# Nanobody variants against a Bacillales inorganic diphosphatase

This site on a Bacillales inorganic diphosphatase poses a mixed chemical problem. Its loops carry carboxylates and exposed backbone that need polar partners once water is displaced, while nearby leucine, proline and phenylalanine side chains offer nonpolar surface. The binder, a 121-residue nanobody, has to accommodate both. All structures and binding outcomes here are computed predictions, not measurements.

Target sequence: MGKVLVFGHKSPDTDAICSAIAFADLKKQLGEDVEAVRLGDLNGETEYVLNHFGVAVPRLVKTVANEVPAVYLVDHNERAQSADDIEDVEVLSVVDHHRIANFETKAPLFYRAEPVGCTATIINKLYKEAAPRF

Starting nanobody: QVQLVESGGGVVQPGRSLRLSCAASGFTISGQSSGWYRQAPGKQRELVARIKYDDDDTNYADSVKGRFTISRDNSKNTMYLQMNSLKPEDTAVYYCAAVRRPDYFNAQFYWGQGTQVTVSS

Co-folded model of the target and the binder:
């Protein structure tokens, strides 16, 4: 089974970073090979949070198609906010709380959109929904 | 058990043709996103061709447009790559890949083992 990447938007905030880490962990517990990566430098808040909890900083990437054929998106959907080469990979799923814009697919996908304060809230719900599988 | 098995590779002269096959077992390849990738020695793996949702939803790398054609035969649960007008730069190990969706929440991405294509005089 091949590896996939999950990441939040460029210029990531704490929600983008932590949601990628949490989503990758959820998928790993479900038997998928998923790595959380980041599309930009951490801000001070995010650095503090990861250091405080002893969580490794995700690896920085600008492009993804050289590594993987498919990705997961968290905390964004718009192409301009995503990896430079996002059009060269398959987006398997999106989990996001932002407006949907400048995003299209030719086939259905798992898209979870909720008008809540952060993506991490949605991922917590996904954990609860997946709990009977653990 | 999910498997993808490539075949049809070999050594050919420039300008010749080859047809690669990717036989799927353990799931139905039709209606799935699948494709062909290649990796030359010392280079990164690159997309060659994708076929998504239906047979009309295809995408090709610029370097192979007009020469390569991806297709599926649903009755044989097999994906193909027709490679025409082969060039030395097409020399690589060719891999097929497919997404399997066992349920609404899980997605699995599978690689075949690869088949060697060598284009040389």
């Amino acid at each position: 089974m091949g590896k996939v990447l999950v990441f939040g938007h460029k210029s990531p905030d704490t929600d983008a970073i932590c949601s990628a880490i949490a989503f990758a962990d959820l998928k790993k517990q479900l038997g998928e090979d998923v790595e959380a990566v980041r599309l930009g430098d951490l801000n001070g808040e995010t650095e503090y949070v990861l250091n405080h909890f002893g969580v490794a900083v995700p690896r920085l990437v600008k492009t993804v198609a050289n590594e993987v054929p498919a990705v997961y998106l968290v905390d964004h959907n718009e192409r301009a906010q995503s990896a430079d080469d996002i059009e060269d990979v398959e987006v398997l799923s999106v989990v996001d709380h932002h407006r949907i814009a400048n995003f299209e697919t030719k086939a259905p996908l798992f898209y979870r959109a909720e008008p809540v304060g952060c993506t991490a809230t949605i991922i917590n719900k996904l954990y609860k929904e997946a709990a009977p599988r653990f | 058990q999910v498997q993808l098995v490539e075949s049809g590779g070999g050594v050919v002269q420039p300008g010749r043709s080859l047809r690669l096959s990717c036989a799927a077992s353990g799931f139905t390849i039709s209606g799935q996103s699948s494709g062909w990738y290649r990796q030359a020695p010392g280079k990164q793996r690159e997309l060659v061709a994708r076929i998504k949702y239906d047979d009309d939803d295809t995408n090709y790398a610029d370097s192979v447009k007009g020469r390569f054609t991806i297709s599926r035969d649903n009755s044989k649960n097999t994906m193909y790559l027709q490679m025409n007008s082969l060039k030395p730069e097409d020399t690589a190990v060719y891999y097929c890949a497919a997404v399997r969706r066992p349920d609404y929440f899980n997605a699995q991405f599978y690689w075949g083992q690869g088949t060697q294509v060598t284009v040389s005089s």

Numbering runs sequentially along each chain, without an antibody scheme. Every edit is in the binder, and each mutant is built from and compared with the working design, the best one so far.

## F105I

With F105I, predicted binding comes out weaker than for the working design. Binder F105, in CDR3, nestles among target L26, L30, F110 and L126 and makes a backbone hydrogen bond to target K27. The mutant has no reliable pose, but a shorter, branched isoleucine probably cannot cover this nonpolar patch as the ring does.

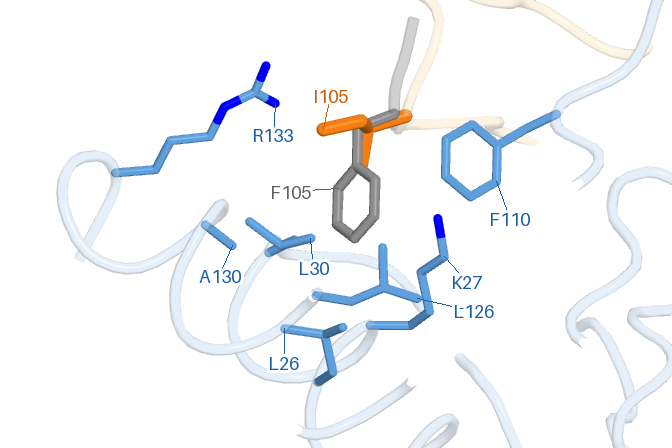
F105I near target L26, L30, F110 and L126, with the old side chain gray, the new one orange and target residues blue. The close-ups each come from a single predicted structure, whose polar contacts are dashed; the text goes by what most predictions agree on, which may be fewer bonds.

## F109H

What F109H does is reduce predicted binding. Binder F109, also in CDR3, rests against target P69 and shares a backbone-to-backbone hydrogen bond with target G2. The mutant's placement is uncertain, though a polar imidazole is plausibly a poorer partner for the proline.

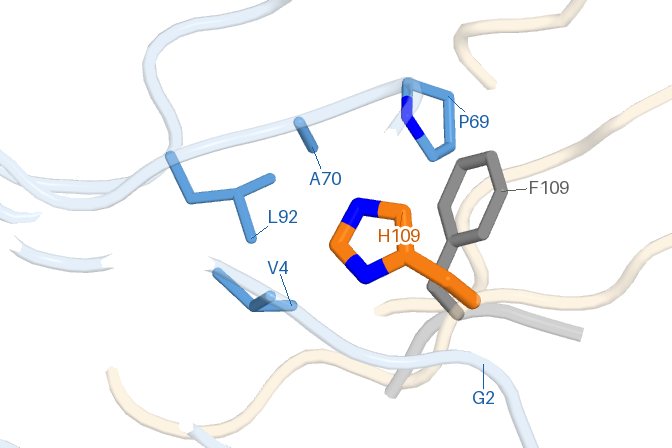
F109H near target G2, V4 and P69.

## A107R/F109S

In this binder, A107R/F109S reduces computed binding. In CDR3, A107 contacts target L92 and hydrogen-bonds through its backbone to target E32, while binder F109 covers target P69. Both nonpolar side chains become polar and no dependable complex emerges, so either edit could be responsible.

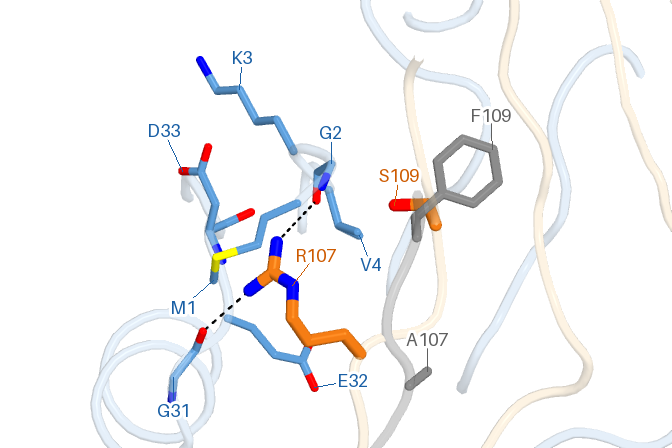
A107R/F109S near target M1, G2, K3 and E32.

## F105R

F105R weakens modelled binding to the target, leaving the pose unresolved. Arginine has the reach that isoleucine lacks, but would bring a charge among the target leucines that F105 covers. Together, the two mutants suggest that both shape and hydrophobicity matter here.

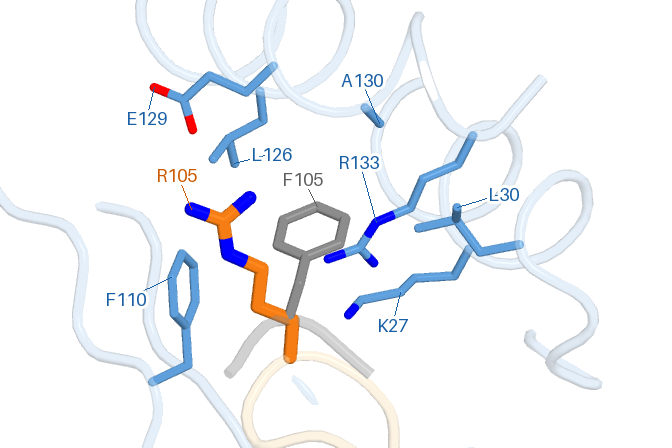
F105R near target K27, L30, F110 and L126.

## V99H

With V99H, computed binding comes out weaker than for the working design. Binder V99, early in CDR3, only grazes target E90 and L92. Histidine may crowd the interface or disturb the loop, but without a trustworthy pose the contacts cannot settle this.

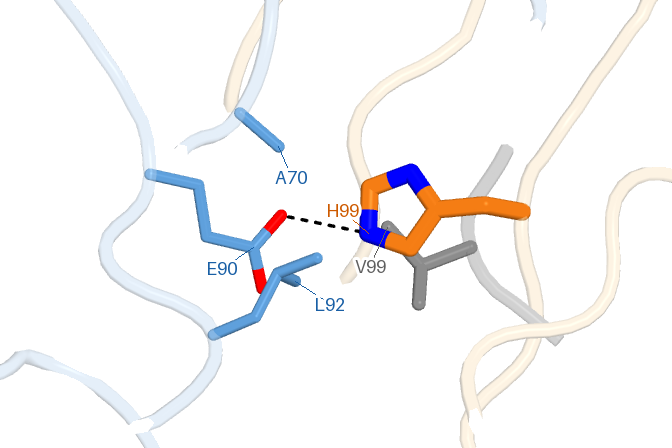
V99H near target A70, E90 and L92.

## D57L

What D57L does, basically, is leave predicted binding as it was. Binder D57, in CDR2, forms a salt bridge with target K106, which leucine hardly reaches. Binder R50 also loses its hydrogen bond to the target D88 backbone. The salt bridge seems dispensable, perhaps because water competes for both charges. The working design keeps D57.

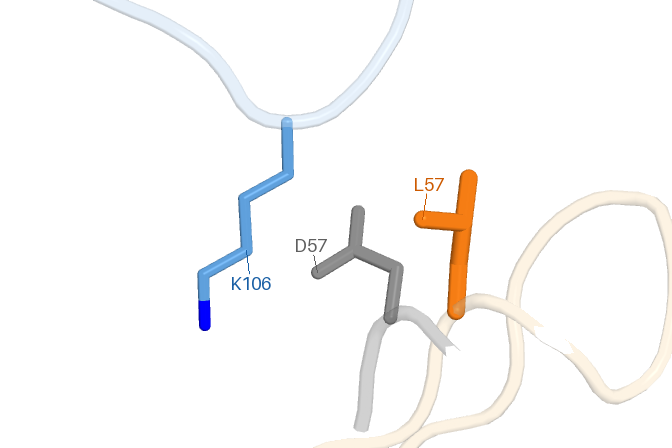
D57L beside target K106.

## A107R

In this binder, A107R alone reduces predicted binding. Alanine fits against target L92 with its backbone bonded to target E32, whereas the arginine mutant cannot be placed reliably. The likely problem is too little room for a long, charged side chain, even with a glutamate nearby.

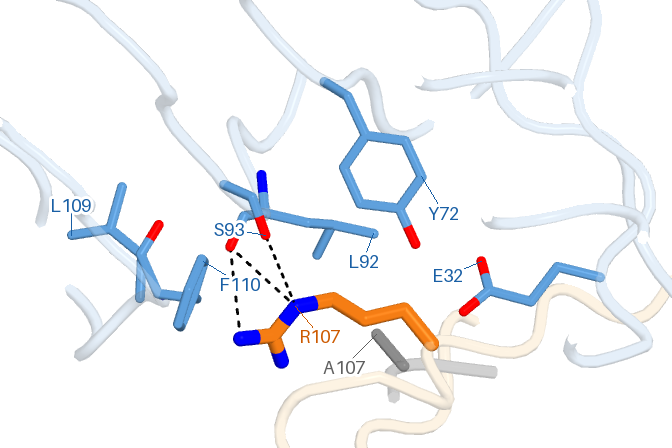
A107R near target E32, Y72 and L92.

## D57W/A107R

D57W/A107R weakens computed binding to the target and gives no credible pose. Tryptophan removes the charge that pairs with target K106, and arginine replaces the methyl against target L92. A107R is unfavorable alone and could account for the result, leaving the effect of D57W unknown.

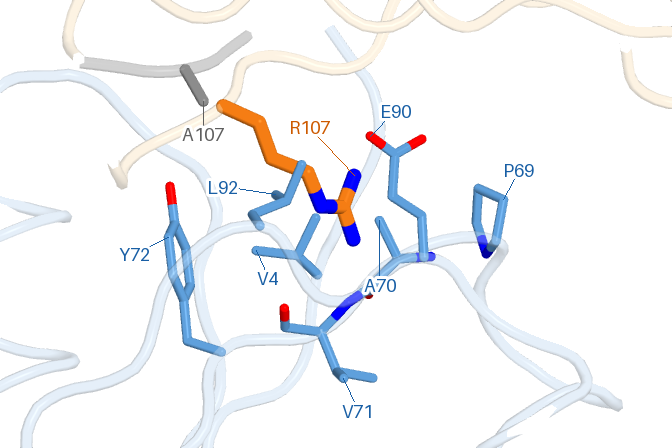
A107R in the double mutant, laid onto the earlier design's pose, near target Y72, E90 and L92.

## N106R

With N106R, predicted binding comes out stronger than for the working design, and the edit is carried forward. Binder N106, in CDR3, skims target K27, L30, E32 and R133, and arginine stays just as loosely near the first three. These marginal contacts do not explain the gain.

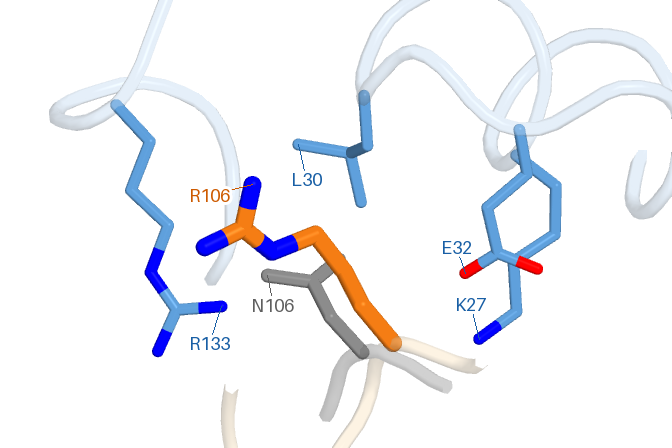
N106R near target K27, L30, E32 and R133.

## Y104D

The effect of Y104D is to reduce modelled binding. Binder Y104, in CDR3, lies against target F110, while aspartate makes only glancing contact. A small carboxylate presumably cannot replace the packing between two aromatic rings.

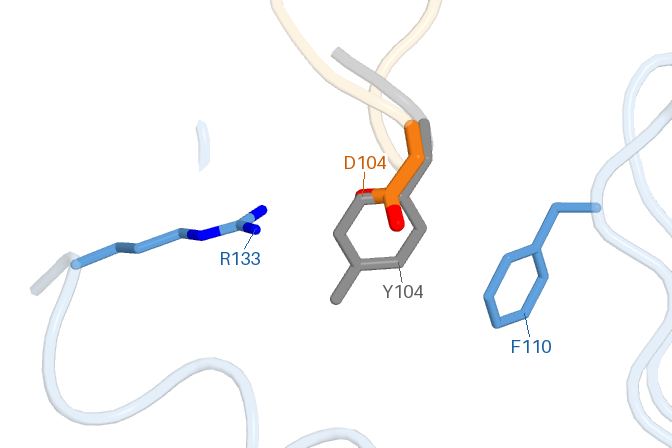
Y104D near target F110 and R133.

## Y104L

In this binder, Y104L sharply reduces predicted binding, and the pose becomes uncertain. Hydrophobicity alone appears insufficient opposite target F110, which may prefer a flat ring. The contacts do not show why leucine fares worse than aspartate.

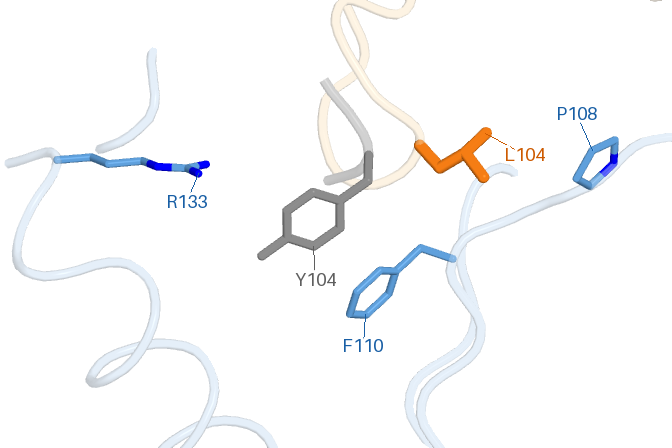
Y104L near target P108, F110 and R133.

## S33A/Y53S

S33A/Y53S greatly strengthens predicted binding to the target, and both edits join the working design. Beforehand, binder S33 in CDR1 hydrogen-bonds to target E90, and binder Y53 in CDR2 leans on target A107. Afterward, A33 packs against target P69 and E90, while S53 bonds to that glutamate through both backbone and hydroxyl.

The framework shifts too: binder Y37 moves from target P69 to N66, and binder L47 gains contact with target A65 and a backbone hydrogen bond to N66. Binder R50 gives up a bond to the target D88 backbone and contact with V89. Better pairing of E90 may let the nanobody reseat, although neither edit can be credited alone.

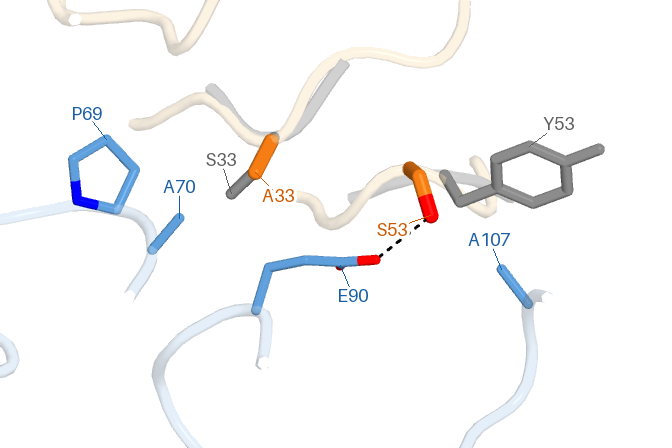
S33A/Y53S, with the old binder laid onto the new pose, near target P69, E90 and A107.

## F109V

With F109V, computed binding comes out stronger than for the working design, so valine is kept. By now the phenylalanine spreads over target G2, K3, E67, V68 and P69. Valine retains only G2 and P69, including the backbone bond to G2.

Elsewhere, binder R45 gains a hydrogen bond to the target E67 backbone, and binder L47 and A107 gain packing on target D88 and L92 respectively, while binder A33 and K52 lose some. A compact nonpolar residue may let the surrounding interface settle better.

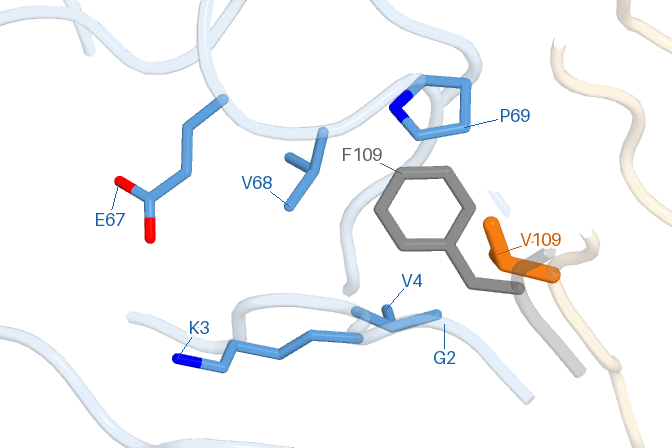
F109V near target G2, K3, E67 and P69.

## R50K

What R50K does, basically, is leave expected binding as it was. Binder R50, in CDR2, forms a salt bridge with target D88 and bonds to the target E87 backbone. Lysine still lies against D88 but bonds to its backbone instead. Gains and losses nearby, including binder D54 moving from target K106 to A107, may cancel out. R50 stays.

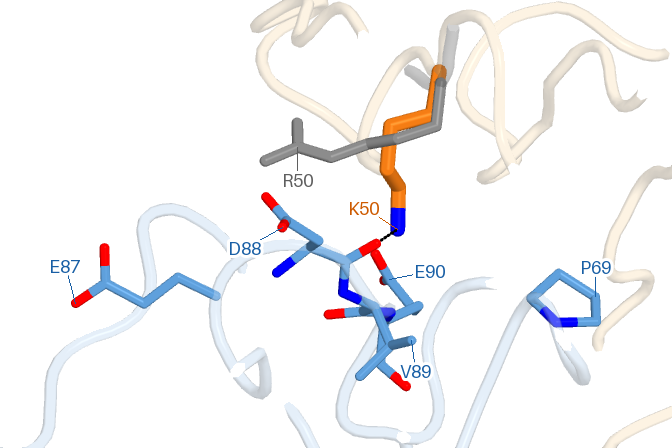
R50K near target E87, D88, V89 and E90.

## A33S/V109S

In this binder, A33S/V109S greatly reduces predicted binding. Binder S33 still touches target E90. Binder S109 keeps valine's contacts and even adds hydrogen bonds to the target G2 and K3 backbone. However, binder L47 and S53 lose their backbone bonds to target N66 and E90 respectively. Those losses, or the cost of burying hydroxyls, may outweigh the new bonds, and the two edits cannot be separated.

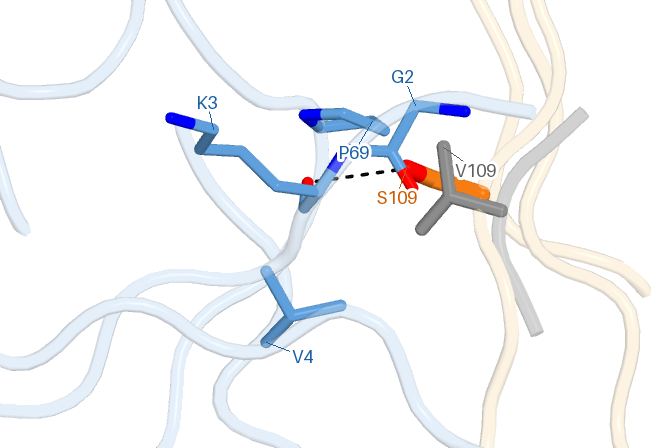
V109S near target G2, K3, V4 and P69.

## R106T

R106T leaves modelled binding to the target about unchanged, and R106 stays. Both side chains merely brush target K27, E32 and Y72, while binder R50 switches its salt bridge from target D88 to E90. Since neutral threonine does as well, positive charge is an unlikely explanation for the earlier N106R gain.

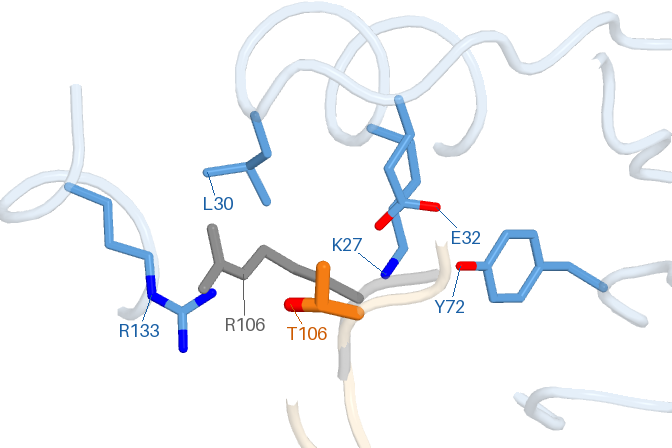
R106T near target K27, E32, Y72 and R133.

## The design with S33A/Y53S/N106R/F109V

The best design overall carries S33A/Y53S/N106R/F109V. Its predicted binding is far stronger than that of the start, and its interface is modelled with confidence.

Final sequence: QVQLVESGGGVVQPGRSLRLSCAASGFTISGQASGWYRQAPGKQRELVARIKSDDDDTNYADSVKGRFTISRDNSKNTMYLQMNSLKPEDTAVYYCAAVRRPDYFRAQVYWGQGTQVTVSS

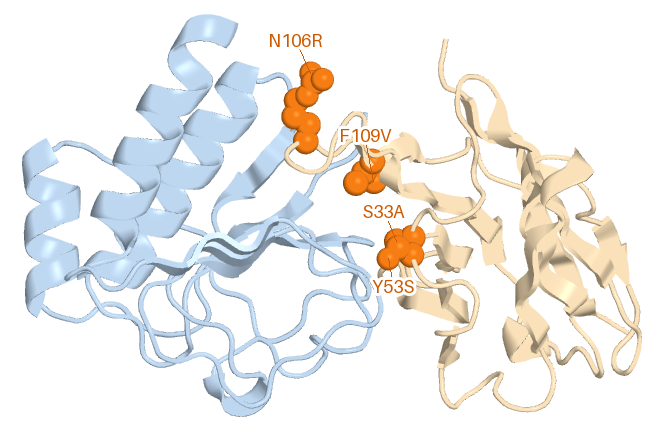
The whole final complex, with the target pale blue, the binder pale orange and side chains that differ from the start as orange spheres.

## What this target wants

In CDR3, the predictions favor nonpolar side chains of particular shapes: aromatic F105 against target L30 and F110, small A107 against target L92, and compact V109 against target G2 and P69. All three also make backbone hydrogen bonds. Tyrosine is preferred at binder position 104, although it is not among the final design's main contacts.

Along the target's acidic E87 to E90 loop, the predictions favor hydrogen-bond donors. Binder S53, tested together with A33, engages target E90, and either arginine or lysine at binder position 50 serves target D88. Binder K52 and N59 add bonds to this loop, while framework R45 and L47 hold the neighboring target stretch from A65 to E67.

Binder positions 57 and 106 allow some latitude. The changes to avoid, on these predictions, are removing the rings at binder 104 or 105, placing arginine at 107 or histidine at 99, and making 109 polar, even when that adds local hydrogen bonds.